Engineer: The target is a Bacteroidota protein containing a transcription elongation factor GreA/GreB C-terminal domain.

Target sequence: MENKFILLHEDKELLTKALETDRQFTLLSDAEKTGIKNRLANAELVTTADFPNNVSRLYDVITLRNVHLRQNIQYKIVPPDERDDWKGKISAISPFGILLMGVTKGQAIVLQTSKKKKHYVVMEVRNAMYI

Starting nanobody, numbered sequentially: DVQLVESGGGLVQPGGSLRLSCAASGFNVSELAMGWFRQAPGKEREFIGAISPFGGSTYYAISERGRFTISRDNSKNTLYLQMNSLRPEDTAVYYCAADAIFFGGGGRVIFEDYWGQGTLVTVSS

Predicted complex (target, then binder):
Amino acid sequence: MENKFILLHEDKELLTKALETDRQFTLLSDAEKTGIKNRLANAELVTTADFPNNVSRLYDVITLRNVHLRQNIQYKIVPPDERDDWKGKISAISPFGILLMGVTKGQAIVLQTSKKKKHYVVMEVRNAMYI
Amino acid sequence: DVQLVESGGGLVQPGGSLRLSCAASGFNVSELAMGWFRQAPGKEREFIGAISPFGGSTYYAISERGRFTISRDNSKNTLYLQMNSLRPEDTAVYYCAADAIFFGGGGRVIFEDYWGQGTLVTVSS
Repeated sequence: MENKFILLHEDKELLTKALETDRQFTLLSDAEKTGIKNRLANAELVTTADFPNNVSRLYDVITLRNVHLRQNIQYKIVPPDERDDWKGKISAISPFGILLMGVTKGQAIVLQTSKKKKHYVVMEVRNAMYI
Repeated sequence: DVQLVESGGGLVQPGGSLRLSCAASGFNVSELAMGWFRQAPGKEREFIGAISPFGGSTYYAISERGRFTISRDNSKNTLYLQMNSLRPEDTAVYYCAADAIFFGGGGRVIFEDYWGQGTLVTVSS
């Protein structure tokens, strides 16, 4: 059963434009690029008024449980030009970042890398609704 | 098969210097993020610093204050940790680690994929 991927109008506009100029995105494999492009293109667009406060969107802070390590870590989902991997600001158009968009507490995340699968559970979504 | 082997540990006097090596096999050291961690007796494992893949940037724990330097020699497929001005509280087992994905967060850097067995550094007065 395919779960709907929802996205704010403004976020889709920003991220689609960034696909054209972001250097790190252009260096991804063709499969990775196509996967990210298709996920954005197929997103159901939701207005700010209708966007659920328990679903992640751009600028949200996500707490993930790394299942293997049994450790929690927080990441912030950002546009690519605000990326800072060492400080956990993950580009939304990266292979990991796109998996963190549109998620809710309790959801399992599986990231396939070139070396291993990494398993996470979403523990918390903290909206950037405050200034 | 990925393998990381640390070496260069030993006994050193306070104020001394030591260079640790981490020899990698099964991947090129430039293709993964690599980092150094240590664990003192009775303490949690602690992050020292790391280097991102593909000639990327280095990042150090705030507590390091410039005493430690991470470097990478692609021709020897080896990661280094240069430690200067050593103190007794630097006594620990030092570990090399590598990860295909690395991201800091909440004041921590976490590596999962590959770890060495460690090399003991003892700083004794």

Analyst: All structures and binding outcomes here are computed predictions, not measurements.

Engineer: The first trial changes the binder by Leu32His + Ile101Val + Phe102Trp + Asp113Gly. What happens?

Analyst: On the target, Leu32 touches Lys115, Ile101 meets Leu111 and Lys118, Phe102 lies against Asp85 and Trp86, and Asp113 holds Lys116 and Lys118. The variant underperforms badly in silico. It has no reliable pose, though losing the Asp113 salt bridge to Lys118 may contribute.

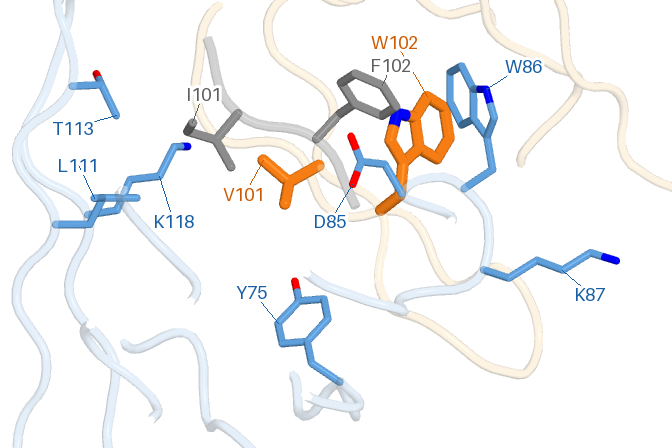
Phe102Trp and Ile101Val overlaid on the earlier pose near target Trp86 and Leu111, with old side chains gray, new ones orange and target residues blue. Throughout, dashed lines are the polar contacts of just the one model drawn; the description keeps to bonds found in a majority of the models.

Engineer: What about Phe102Leu + Ile110Leu + Tyr114Lys?

Analyst: These CDR3 residues rest on target Asp85/Trp86, Ile73 and Lys115/Lys116, respectively. The trial is predicted to impair binding severely, leaving the pose uncertain. The target's lysines might repel the new Lys114.

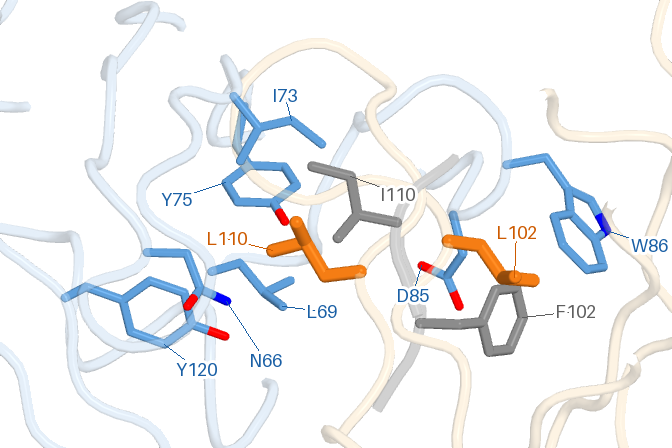
Phe102Leu and Ile110Leu overlaid near target Trp86 and Ile73.

Engineer: And Ser57Lys + Asp99Gly?

Analyst: Ser57 hydrogen-bonds to target Trp86, and Asp99 pairs with target Lys118. A much weaker binder is expected, with no dependable placement. Losing either polar contact could explain it.

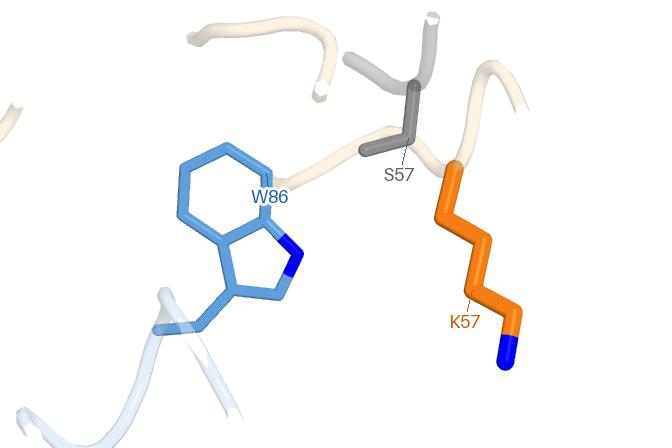
Ser57Lys beside target Trp86.

Engineer: How does Phe102Met + Gly105Arg + Ile110Phe + Glu112Arg fare?

Analyst: Besides the Phe102 and Ile110 packing, this involves Gly105, which grazes the target, and Glu112, which engages target Asn66, His68, Leu69 and Lys118. It underperforms heavily in silico. No clear pose emerges, but Arg112 plausibly turns attraction to Lys118 into repulsion.

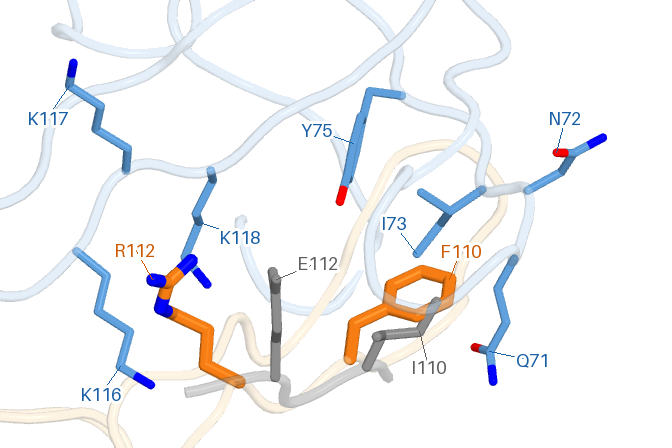
Glu112Arg and Ile110Phe overlaid near target Lys118 and Ile73.

Engineer: What of Gly26Asp + Ile101Phe + Phe103Leu?

Analyst: Gly26 has no steady partner, Ile101 meets target Leu111 and Lys118, and Phe103 nestles against target Tyr75, Asp85, Ile90 and Phe96. This is predicted to impair binding. Asp26 gains a backbone bond to target Lys115, and Phe101 touches Phe96 and Leu111, but Leu103 keeps only Tyr75, perhaps outweighing those gains.

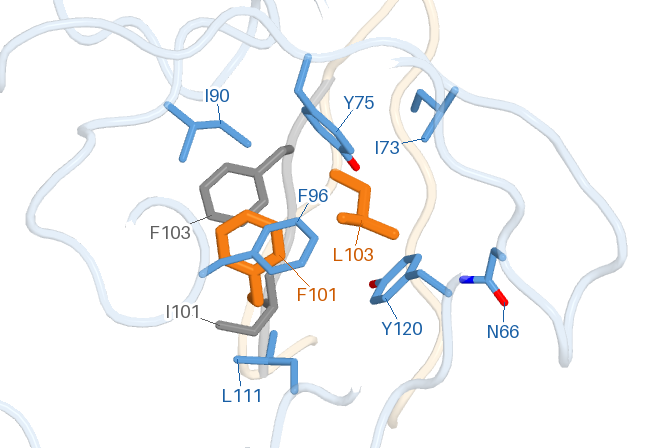
Phe103Leu and Ile101Phe near target Tyr75, Phe96 and Leu111.

Engineer: And Phe103Arg + Gly104Glu?

Analyst: Next to Phe103's largely hydrophobic site, Gly104 forms backbone hydrogen bonds with target Asp85 and Gly88. The variant is expected to be a far weaker binder. Both new residues merely brush the target, suggesting that long, charged side chains fit poorly in this pose.

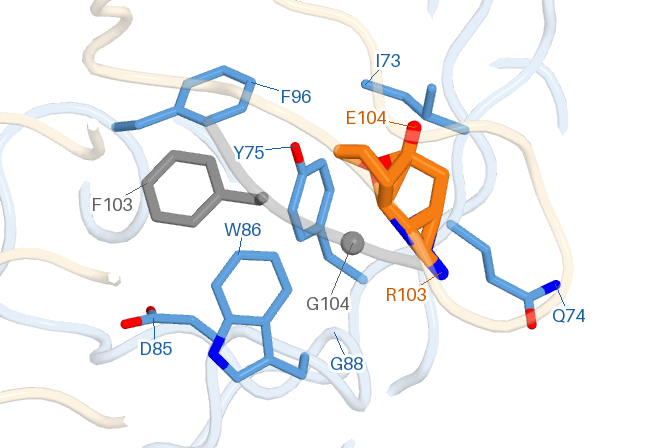
Gly104Glu and Phe103Arg near target Tyr75, Asp85 and Gly88.

Engineer: What does Glu31Phe + Phe103Leu do?

Analyst: Glu31 skims target Lys115, while Phe103 fills that same site. In silico, the pair underperforms greatly. Phe31 finds no steady partner and Leu103 again retains only target Tyr75, so lost packing is a likely contributor.

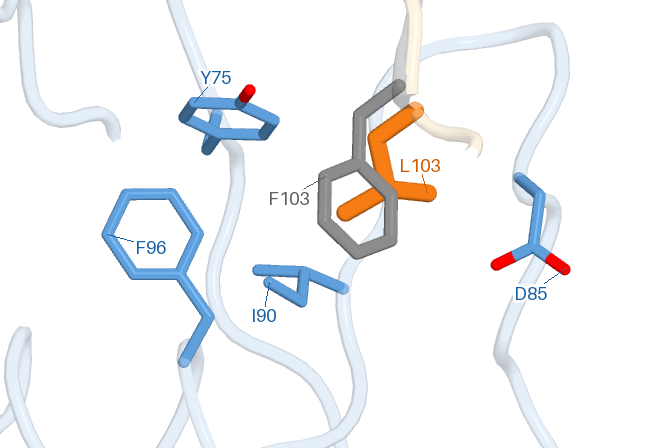
Phe103Leu among target Tyr75, Asp85, Ile90 and Phe96.

Engineer: How about Leu32Tyr + Ala33Ile + Phe54Tyr?

Analyst: Leu32 touches target Lys115; the others lack steady contacts. This is predicted to improve binding and becomes the baseline. Ile33 reaches target Trp86, Tyr54 settles on the target helix at Gln24 and Leu27, and Tyr32 makes only glancing contact. The added packing probably helps, although the pose also shifts, rearranging CDR3's contacts.

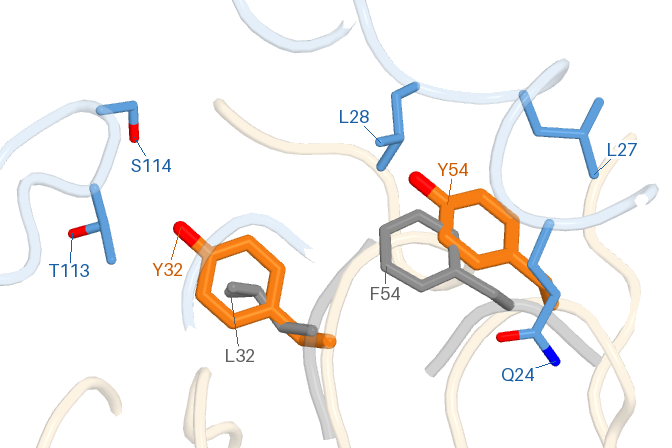
Phe54Tyr and Leu32Tyr near target Gln24, Leu27 and Thr113, with the old binder overlaid on the new pose.

Engineer: And Ser52Phe + Thr58Ile + Ile101Met + Tyr114Asn?

Analyst: Ser52 rests on target Trp86, which Thr58 grazes. Ile101 now meets target Tyr75, Phe96 and Leu111, and Tyr114 skims the target's Lys115 loop. The variant underperforms the baseline in silico. Phe52 moves to target Asp85 and Met101 to target Asn66, Leu69 and Ile73. Binder Ile33 and Ala50 lose Trp86, possibly displaced by the bulky phenylalanine.

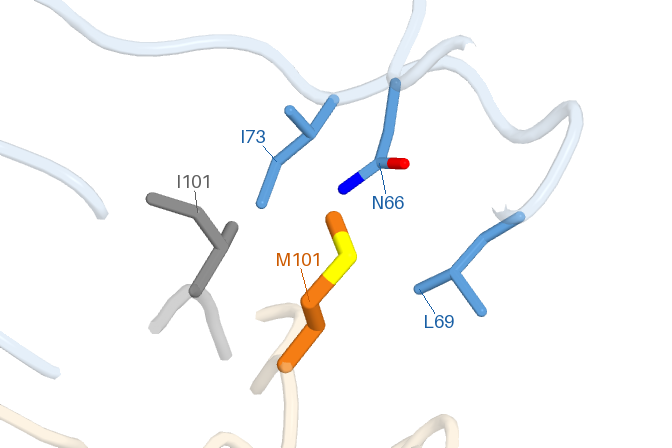
Ile101Met near target Asn66, Leu69 and Ile73, with the old binder overlaid on the new pose.

Engineer: What happens with Phe103Ser + Gly105Ile?

Analyst: Phe103 now lies against target Leu69, Gln71 and Ile73, and Gly105 hardly reaches the latter two. A stronger binder is expected, so both changes carry forward. Ser103 hydrogen-bonds to target Tyr75 while Ile105 covers Gln71 and Ile73, apparently taking over the ring's packing role.

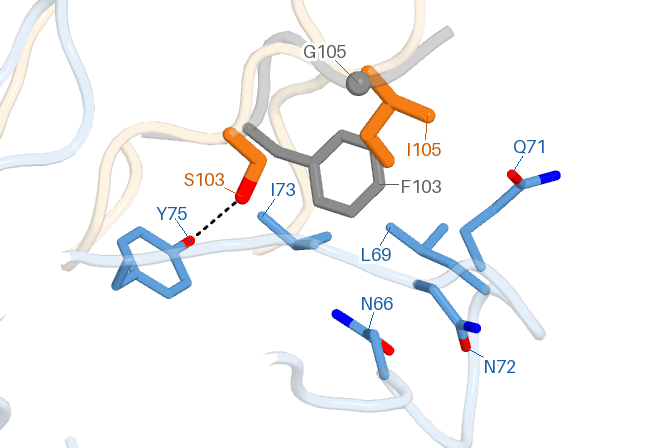
Phe103Ser and Gly105Ile beside target Gln71, Ile73 and Tyr75.

Engineer: And Val29Phe + Ala100Leu + Ile101Val + Gly104Glu?

Analyst: Val29 and Gly104 have no steady partners here. Ala100 grazes target Leu111 and Thr113, and Ile101 touches target Tyr75, Ile90 and Phe96. This outperforms in silico and becomes the baseline. The longer Leu100 packs against Leu111 and Thr113, a plausible gain, while Val101 keeps Tyr75 and Phe96. Phe29 stays off the interface. Glu104 just brushes target Ile73, perhaps tolerated now because the glycine's backbone bonds are already gone.

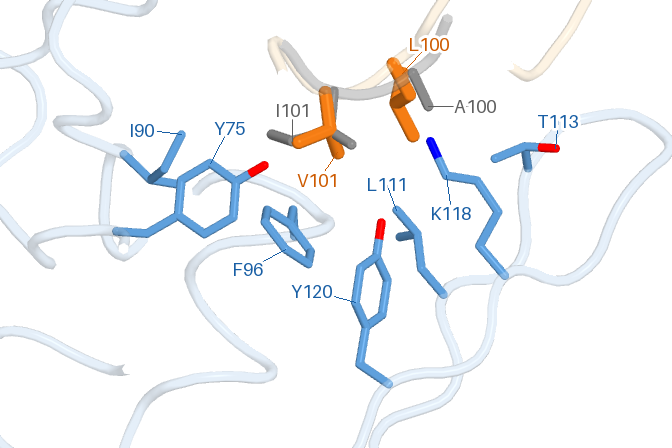
Ile101Val and Ala100Leu near target Phe96, Leu111 and Thr113.

Engineer: What about Ser57Val + Val101Tyr + Ser103Val + Glu112Leu?

Analyst: Val101 sits on those aromatics. Ser57, Ser103 and Glu112 hydrogen-bond to target Trp86, Tyr75 and Asn66, respectively, and Glu112 also pairs with target Lys118. Binding is predicted to be sharply impaired. Tyr101 packs more widely, but the other replacements lose those polar bonds, which hydrophobic contact seemingly cannot offset.

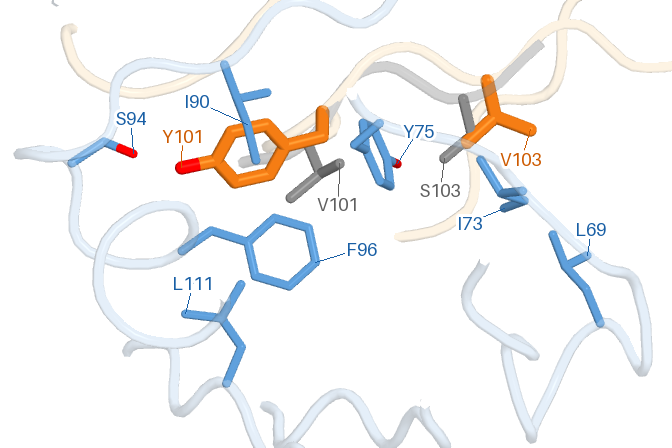
Val101Tyr and Ser103Val near target Ile73, Tyr75 and Phe96.

Engineer: And Pro53Leu + Ser103Thr?

Analyst: Pro53 skims target Asp85, and Ser103 bonds to target Tyr75. Predicted binding is essentially unchanged, so the baseline stays. Threonine's hydroxyl preserves the bond. New packing by Leu53 on target Arg83 and Thr103 on target Ile73 brings no evident benefit.

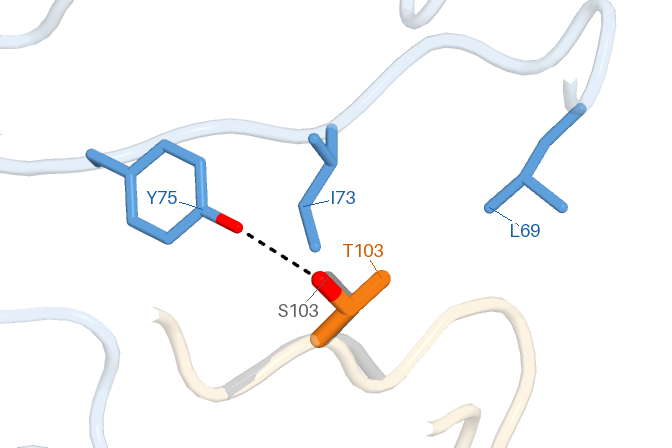
Ser103Thr beside target Leu69, Ile73 and Tyr75.

Engineer: How does Tyr32Phe + Asp99Lys + Asp113Tyr fare?

Analyst: Tyr32 lightly touches target Thr113 and Ser114, and both aspartates form salt bridges with target Lys118. The variant underperforms drastically in silico, without a trustworthy pose. Removing both acids and adding a positive charge probably leaves Lys118 poorly matched.

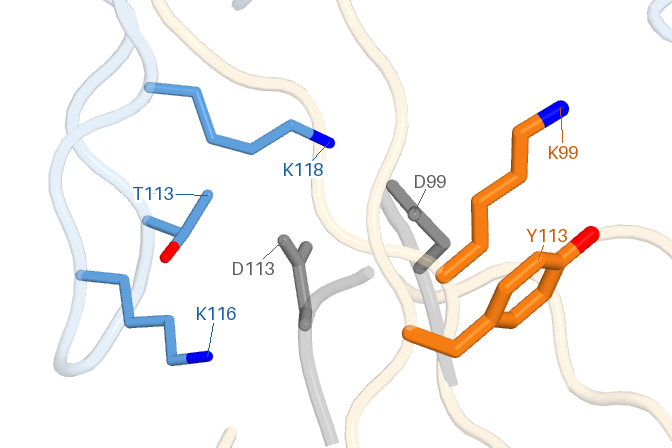
Asp113Tyr and Asp99Lys overlaid near target Lys116 and Lys118.

Engineer: And Phe27Trp + Tyr32Phe + Ile105Asn + Ile110Leu?

Analyst: Both aromatics graze target Ser114, Ile105 covers target Gln71 and Ile73, and Ile110 meets target Leu69. A weaker binder is expected. The new aromatics lack steady contacts, while Leu110 keeps Leu69 and adds Gln71. Asn105 trades packing for a hydrogen bond to target Asn72's backbone, possibly a poor exchange.

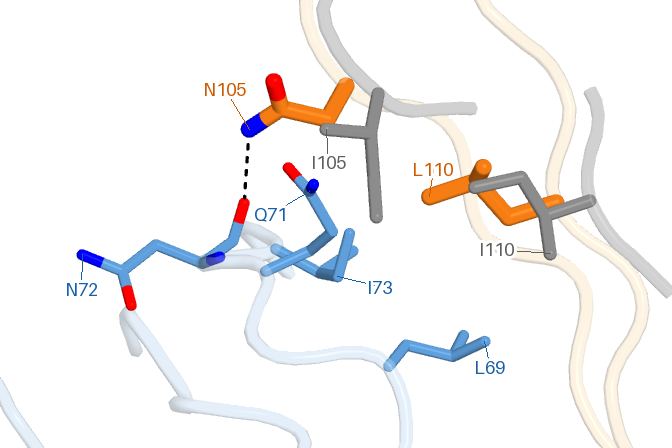
Ile105Asn and Ile110Leu near target Leu69, Gln71, Asn72 and Ile73.

Engineer: Which design is best overall?

Analyst: The one carrying Val29Phe + Leu32Tyr + Ala33Ile + Phe54Tyr + Ala100Leu + Ile101Val + Phe103Ser + Gly104Glu + Gly105Ile, which far outperforms the start in silico and has a confidently predicted interface.

Its sequence: DVQLVESGGGLVQPGGSLRLSCAASGFNFSEYIMGWFRQAPGKEREFIGAISPYGGSTYYAISERGRFTISRDNSKNTLYLQMNSLRPEDTAVYYCAADLVFSEIGGRVIFEDYWGQGTLVTVSS

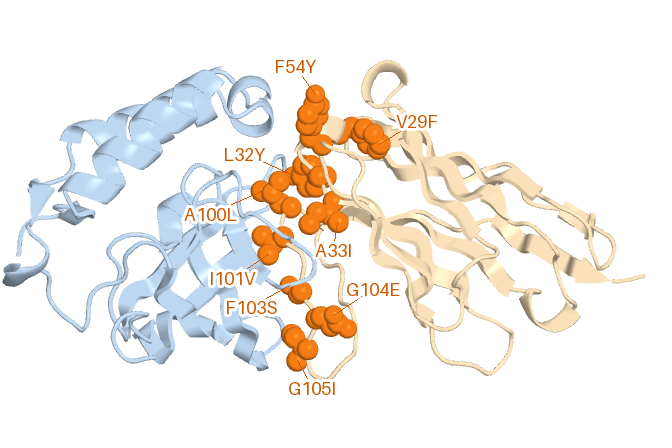
The final complex, with the target pale blue, the binder pale orange and side chains differing from the start as orange spheres.

Engineer: What does this target want from a binder?

Analyst: The predictions favor acids at binder positions 99, 112 and 113 around target Lys118. They favor surrounding target Trp86 with binder Ile33, Tyr59 and Phe102, plus small residues at 50, 52 and 57. Aliphatic side chains at 100, 101 and 105 suit target Leu111, Phe96 and Ile73, respectively. In the final pose, a small hydroxyl-bearing residue at 103 suits target Tyr75, and binder Tyr54 reaches the target helix around Gln24.

They disfavor removing or reversing those acidic charges, crowding Trp86 at 52 or 57, and giving up CDR3 packing without replacing it. Because the changes come in groups, each residue's share remains an inference.